The binder covers a largely hydrophobic stretch of β-strands, bordered by loops and charged side chains, on proteasome assembly chaperone 3 from Chrysomelidae (leaf beetles). All structures and binding effects described here come from computation, not experiment.

Target sequence: MDLASSFNKLSVDDFPGKVHVFAALVGDHHTEFILVNFSNAIHLFITQYYKIGNIYQVKVDLPENGISIAEPVYNIKQLLGAENIAAEVALRYLTEKLKIRKKLLASLTLKNFDKENIDTIVEVIVEYKKNGSGQEGTKS

Starting binder, a 91-residue minibinder: MEVDEEYVDKIVEEFMADLEKYEDELDELIKENKPDAEAILLGAIGLAKRKVKGLPEEEKRKIIKRFFDKVMKKYGEKIGFDEEVVEEFFN

Here is the predicted structure of the unmutated complex.
Amino acid sequence: MDLASSFNKLSVDDFPGKVHVFAALVGDHHTEFILVNFSNAIHLFITQYYKIGNIYQVKVDLPENGISIAEPVYNIKQLLGAENIAAEVALRYLTEKLKIRKKLLASLTLKNFDKENIDTIVEVIVEYKKNGSGQEGTKS
Amino acid sequence: MEVDEEYVDKIVEEFMADLEKYEDELDELIKENKPDAEAILLGAIGLAKRKVKGLPEEEKRKIIKRFFDKVMKKYGEKIGFDEEVVEEFFN
């Protein structure tokens, strides 16, 4: 089996359109999501404060061709602002769960970085993609 | 006139001040990777739109237009914003 086909699932993070803006409750807090999809990168703001927080770059290093069963390596670099270790840990986890292959530029400005909250964030993003954009309601 | 121009300008300067905290870092990023800088600036405008969504429509429009104009004036030539992306963002 071709491990490269496993990484083709990361391409499902290509959202239709370039700009997506939505909101949800995460840990009982109103949380804003802004996702900008460029051809070679995704920019993701997730905030409970309506501010640009620290900005991180996440790059995925894929295994070389040939015999490789190694996990992708996620390289996280701070681009703007002061260091926030909790955000870096959360970003690695979120990138893994969303299976993002493109370069990710991300800001997480949350009240807390509990795994439960990050899992909720993953669920919100996945549901948004499945339902397209706009309001998520029942339609015939 | 129902719009308080002083209030509009105050809010716009608050948004600009948030960006200016990162001015040196943004200038370096523009040299290293213009698409990354563009994404950050568009994200800032998107956050501003979300922050003011509860204001009267006329104030909201003025705030966002002036903030966008200031961002474009300060960074537009340096980055060369993709007009197609900008149009999608504001439509």
């Amino acid at each position: 089996m071709d491990l490269a086909s496993s990484f083709n699932k990361l391409s499902v993070d290509d959202f239709p359109g370039k700009v997506h803006v939505f909101a949800a409750l995460v840990g009982d807090h109103h949380t804003e999501f802004i996702l900008v999809n460029f051809s070679n990168a995704i920019h993701l703001f997730i905030t409970q404060y309506y501010k640009i927080g620290n900005i991180y770059q996440v790059k995925v290093d894929l295994p070389e061709n040939g015999i490789s069963i190694a996990e992708p390596v996620y390289n996280i670099k701070q681009l703007l602002g002061a260091e926030n270790i909790a955000a870096e840990v959360a970003l690695r986890y979120l990138t893994e769960k969303l299976k993002i292959r493109k370069k990710l530029l991300a800001s997480l400005t949350l009240k807390n970085f509990d795994k439960e909250n990050i899992d909720t964030i993953v669920e919100v993003i996945v549901e948004y993609k499945k339902n397209g954009s706009g309001q998520e309601g029942t339609k015939s | 006139m129902e719009v308080d121009e002083e209030y509009v300008d105050k809010i716009v300067e608050e948004f600009m001040a948030d960006l200016e905290k990162y001015e040196d870092e943004l200038d370096e990023l523009i040299k290293e990777n213009k698409p990354d800088a563009e994404a950050i600036l568009l994200g800032a405008i998107g956050l501003a739109k979300r922050k003011v969504k509860g204001l009267p429509e006329e104030e909201k429009r003025k705030i966002i237009k002036r903030f966008f104009d200031k961002v474009m004036k300060k960074y537009g030539e340096k980055i060369g914003f993709d007009e197609e992306v900008v149009e999608e963002f504001f439509n």

Helices 1 and 2 of the binder form most of the starting interface. Every substitution is in the binder, and each mutant is made from and compared with the template, the best design so far.

## Mutant 1

G46, in helix 2, only grazes target I34. What does G46R do?

Prediction: Affinity increases greatly, and this mutant becomes the template. R46 packs against target I34 and V36, its long aliphatic stem probably covering surface that glycine leaves bare. Binder D18 trades its salt bridge with target K51 for a hydrogen bond to the target's I52 backbone.

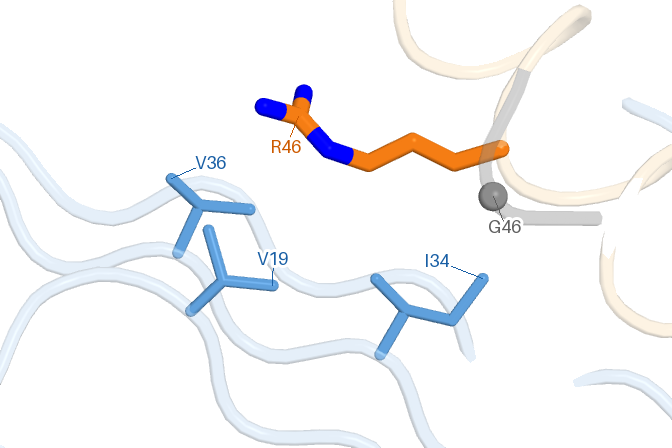
G46R beside target V19, I34 and V36, with the old side chain gray, the new one orange and target residues blue. Only one of the repeated predictions is pictured each time, with dashes for its possible hydrogen bonds; a bond that most other predictions lack is treated as absent in the text.

## Mutant 2

L47, also in helix 2, nestles among target I34, F45, T47, K51 and I52. How does L47K fare?

Prediction: The effect is strongly negative, and no reliable binding pose emerges. Burying a charge in this mostly nonpolar hollow is probably costly.

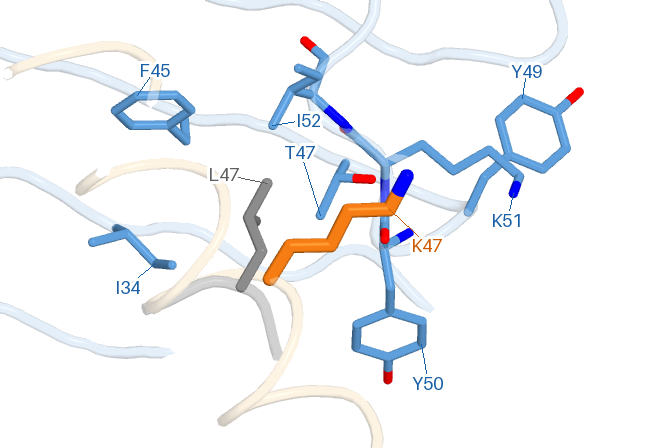
L47K, overlaid on the template's pose, near target I34, F45, T47 and I52.

## Mutant 3

What happens when L47A shortens the same leucine, which touches target I34, F45 and I52 among others?

Prediction: Affinity drops steeply, again without a dependable pose. Alanine is nonpolar but likely too small to fill the hollow.

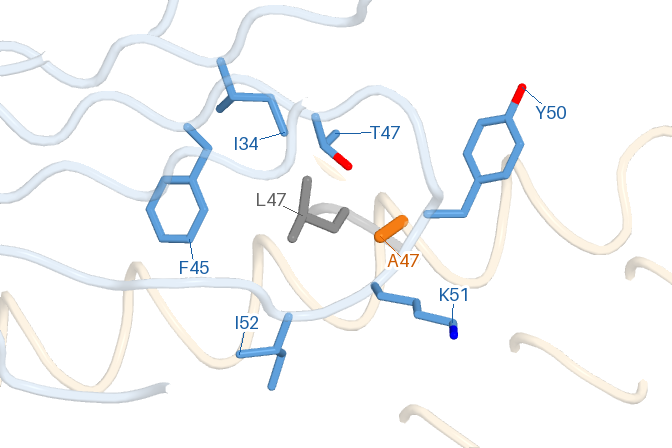
L47A with target I34, F45, T47 and I52.

## Mutant 4

L19, in helix 1, brushes target I52, while R46 lies on target I34 and V36. What follows from L19I with R46G?

Prediction: Affinity decreases. I19 has no lasting target contact and G46 scarcely reaches I34, although binder F89 now meets target V19 and V36. Losing the arginine's packing is a plausible cause, given mutant 1, but L19I may contribute.

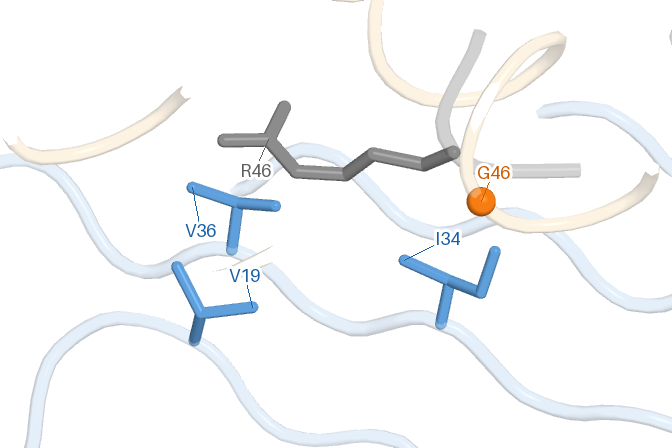
R46G with target V19, I34 and V36.

## Mutant 5

Y22, in helix 1, rests on target I52, L80 and G81. How does Y22M affect binding?

Prediction: The effect is negative. M22 keeps I52 and L80 but loses G81, and binder D18 and K53 lose their bonds to the target's I52 backbone and E32, respectively. A flexible chain may support this region less well than tyrosine does.

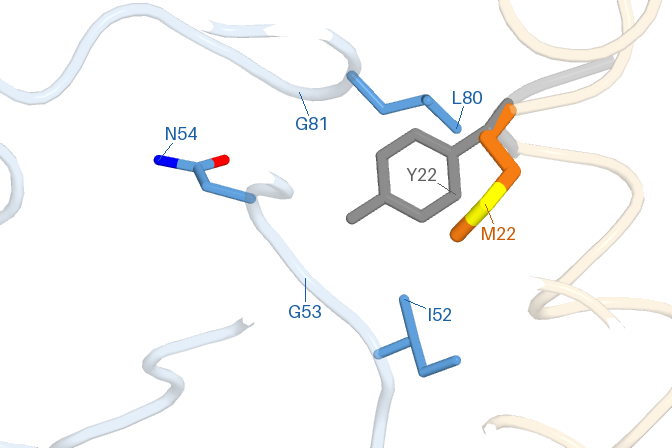
Y22M near target I52, L80 and G81.

## Mutant 6

L29, in helix 1, leans on target L79. What does L29M change?

Prediction: Affinity falls. M29 reaches both L79 and L80 on the target, while the salt bridge from binder K53 to target E32 disappears. The added contact brings no benefit, perhaps because leucine's shape fits better.

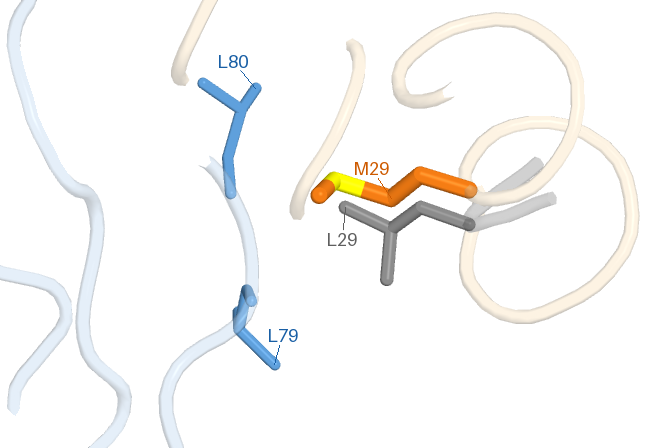
L29M beside target L79 and L80.

## Mutant 7

Y22 touches target I52, L80 and G81, whereas V85, in helix 4, has no consistent target contact in the template. What is the effect of Y22F with V85G?

Prediction: It is negative. F22 retains L80 and G81 but leaves I52, G85 stays uninvolved, and binder D18 and K53 lose the same bonds as in mutant 5. Either the missing hydroxyl or a helix loosened by glycine could be responsible.

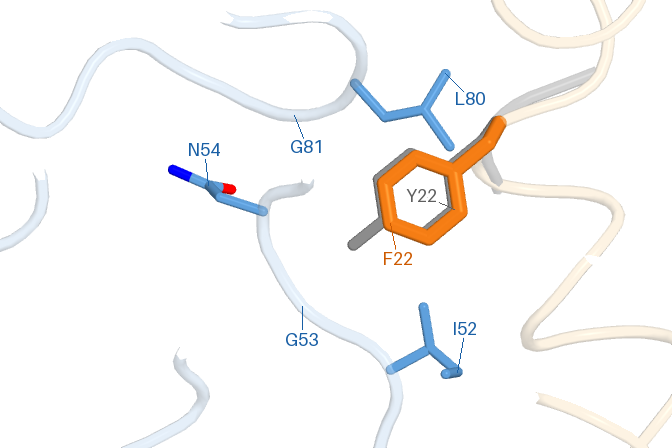
Y22F near target I52, L80 and G81.

## Mutant 8

L47H puts an imidazole ring where leucine meets target I34, F45, T47, K51 and I52. What results?

Prediction: Affinity decreases sharply, and the binder cannot be placed with confidence. A flat, polar ring probably matches this hollow poorly.

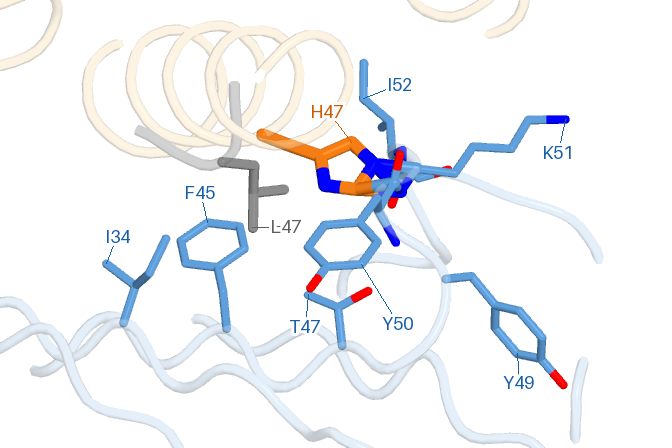
L47H with target I34, F45, T47 and I52.

## Mutant 9

How does L29F, which replaces the leucine lying on target L79, compare with the template?

Prediction: Affinity is lower. F29 still touches L79, but binder D18 and K53 lose their bonds to target I52 and E32. The bulkier ring may shift the binder without adding useful packing.

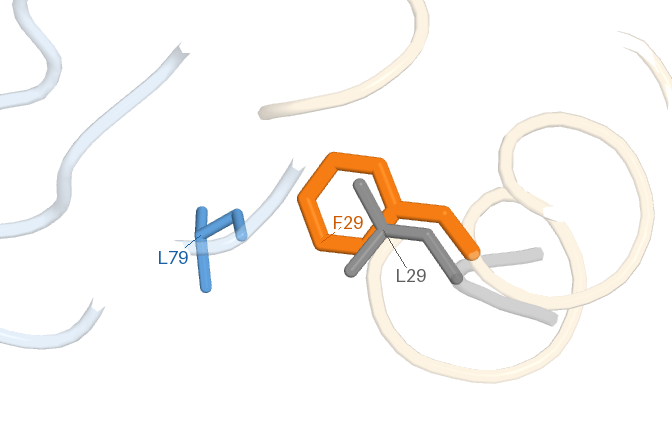
L29F beside target L79.

## Mutant 10

L47 sits one position from R46, against target I34, F45, T47, K51 and I52. What does L47R do?

Prediction: The effect is large and negative, leaving no trustworthy pose. Unlike position 46, this site presumably gives the charged tip no easy route to water.

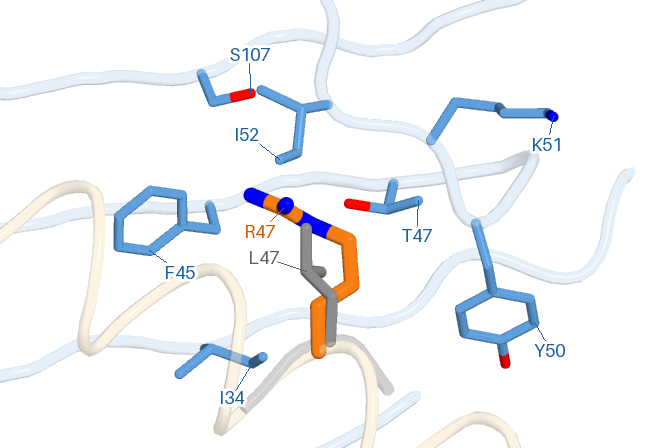
L47R with target I34, F45, T47 and I52.

## Mutant 11

D18, in helix 1, touches target K51 and hydrogen-bonds to the target's I52 backbone, and L19 grazes that isoleucine. How do D18L and L19V fare together?

Prediction: Affinity decreases greatly. L18 packs against I52 without the hydrogen bond, and V19 makes no stable contact. Binder E25 also loses its bond to the target's G81 backbone. Lost polar anchoring may explain the drop, though the substitutions cannot be separated.

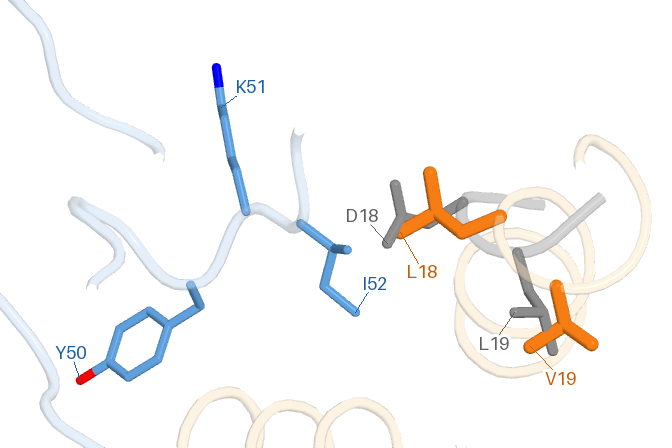
D18L and L19V near target Y50, K51 and I52.

## Mutant 12

R50, in helix 2, lies along target V21, I34 and Y50 and forms a salt bridge with target E32. What comes of R50H?

Prediction: A large negative effect. H50 keeps V21 and I34 but loses E32 and Y50. Histidine, shorter and mostly uncharged, seems unable to combine the packing with charge pairing.

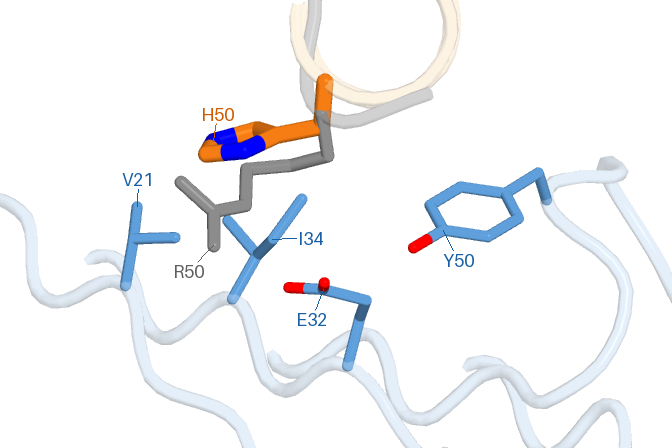
R50H with target V21, E32, I34 and Y50.

## Mutant 13

L47I moves the branch point of the side chain contacting target I34, F45, T47, K51 and I52. How does binding respond?

Prediction: Affinity increases, and L47I is carried forward. I47 packs against target F45, T47 and Y50, and binder D36 gains a hydrogen bond to target Q57, while K53 gives up its salt bridge. Isoleucine preserves nonpolar bulk and may seat the helix better, though the contacts alone do not explain the gain.

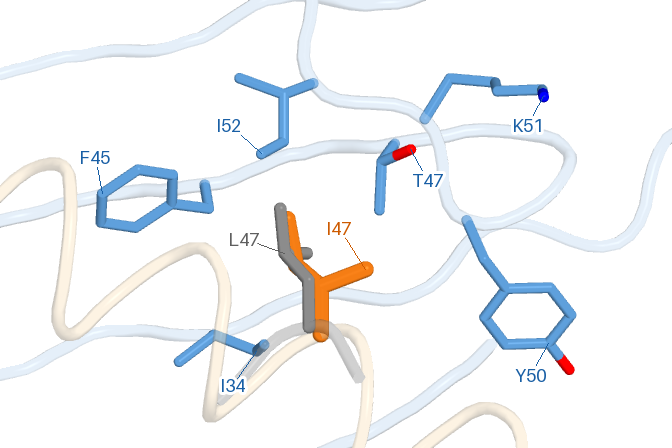
L47I with target F45, T47, Y50 and I52.

## Mutant 14

In the new template, R50 touches target V21 and Y50 and pairs with target E32. What does R50K do?

Prediction: Affinity falls steeply. K50 keeps those contacts, including the salt bridge, but binder A39 leaves target L105 and binder R46 leaves target V36. Charge alone seems insufficient, so arginine's reach and broad guanidinium group may matter.

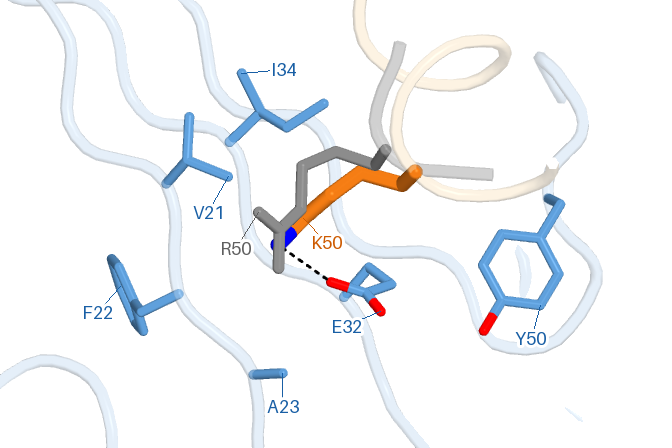
R50K with target V21, E32 and Y50.

## Mutant 15

What is the effect of R50P on the position that contacts target V21, E32 and Y50?

Prediction: It is strongly negative. P50 touches E32 and Y50, but the salt bridge and V21 contact vanish, as do the hydrogen bonds of binder E25 and D36. Proline removes the charge and probably distorts the helix too.

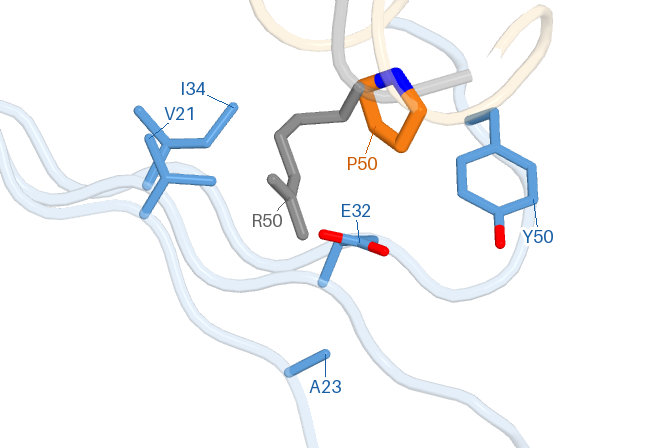
R50P with target V21, E32 and Y50.

## Mutant 16

Y22 now hydrogen-bonds to the target's I52 backbone and rests on I52, L80 and G81, while R50 engages target V21, E32 and Y50. How does Y22F with R50K fare?

Prediction: Affinity decreases greatly, with no credible pose. R50K is already very unfavorable alone, and removing the tyrosine hydroxyl may compound the damage.

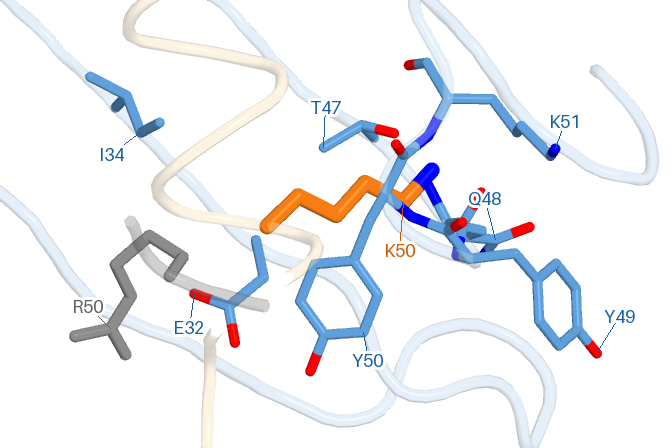
R50K, overlaid on the template's pose, near target E32, I34 and Y50.

## Mutant 17

G43, in helix 2, makes only glancing contact with target F45. What does G43I do?

Prediction: The effect is negative. I43 packs against F45 and binder R46 reaches target V19, but binder L29 loses target L79, and binder D36 and A39 lose target L105. The added bulk may wedge the proteins apart.

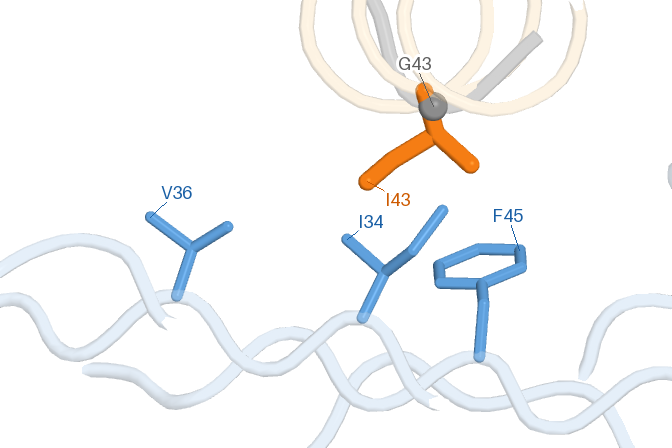
G43I with target I34, V36 and F45.

## Mutant 18

D18 forms a salt bridge with target K51 in this template, and E88, in helix 4, skims target V19. What follows from D18Q with E88Q?

Prediction: Affinity rises, and both substitutions are kept. Q18 packs against target K51 and I52 and hydrogen-bonds to the I52 backbone, while Q88 only brushes target K18 and V19. The longer, neutral amide at 18 plausibly suits this loop, but neither substitution is tested alone.

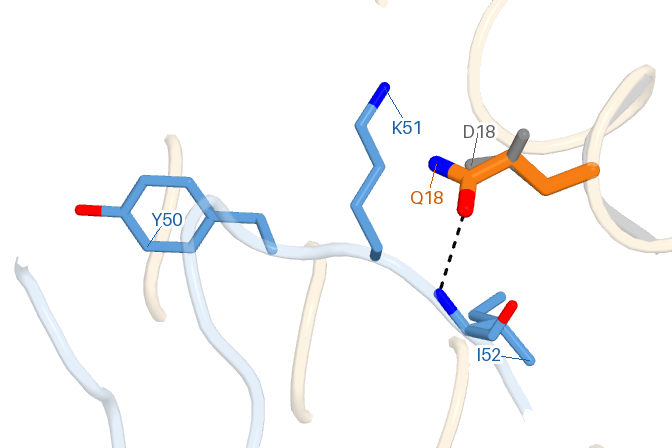
D18Q near target Y50, K51 and I52.

## The resulting design

The best design carries D18Q, G46R, L47I and E88Q. Its modelled interface is confident, and its predicted affinity is far above that of the starting binder.

Final sequence: MEVDEEYVDKIVEEFMAQLEKYEDELDELIKENKPDAEAILLGAIRIAKRKVKGLPEEEKRKIIKRFFDKVMKKYGEKIGFDEEVVEQFFN

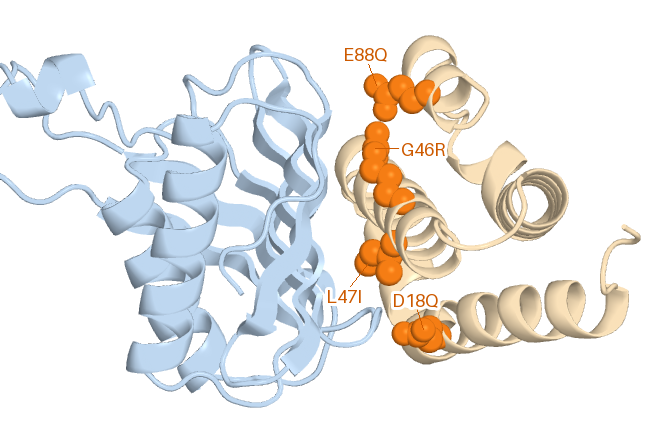
The final complex, with the target pale blue, the binder pale orange and the substituted side chains as orange spheres.

## What this target wants

In binder helix 2, the predictions favor arginine at 46 over target I34 and V36, and a branched aliphatic residue at 47, preferably isoleucine, against target T47 and Y50. Position 50 favors arginine, which combines packing with a salt bridge to target E32. Glycine is preferred to isoleucine at 43.

In helix 1, they favor tyrosine at 22, leucine at 29 against target L79, and probably glutamine at 18. Both Q18 and Y22 hydrogen-bond to the target's I52 backbone. Binder E25, L26, D36 and I40 also contact the target around L80 and K103, but their roles are untested.

The changes to avoid, by these predictions, are a charged, polar or tiny side chain at 47, replacement of R50 even by lysine, and extra length or bulk at 29 or 43. A new local contact does not by itself improve predicted affinity, particularly when contacts elsewhere are lost.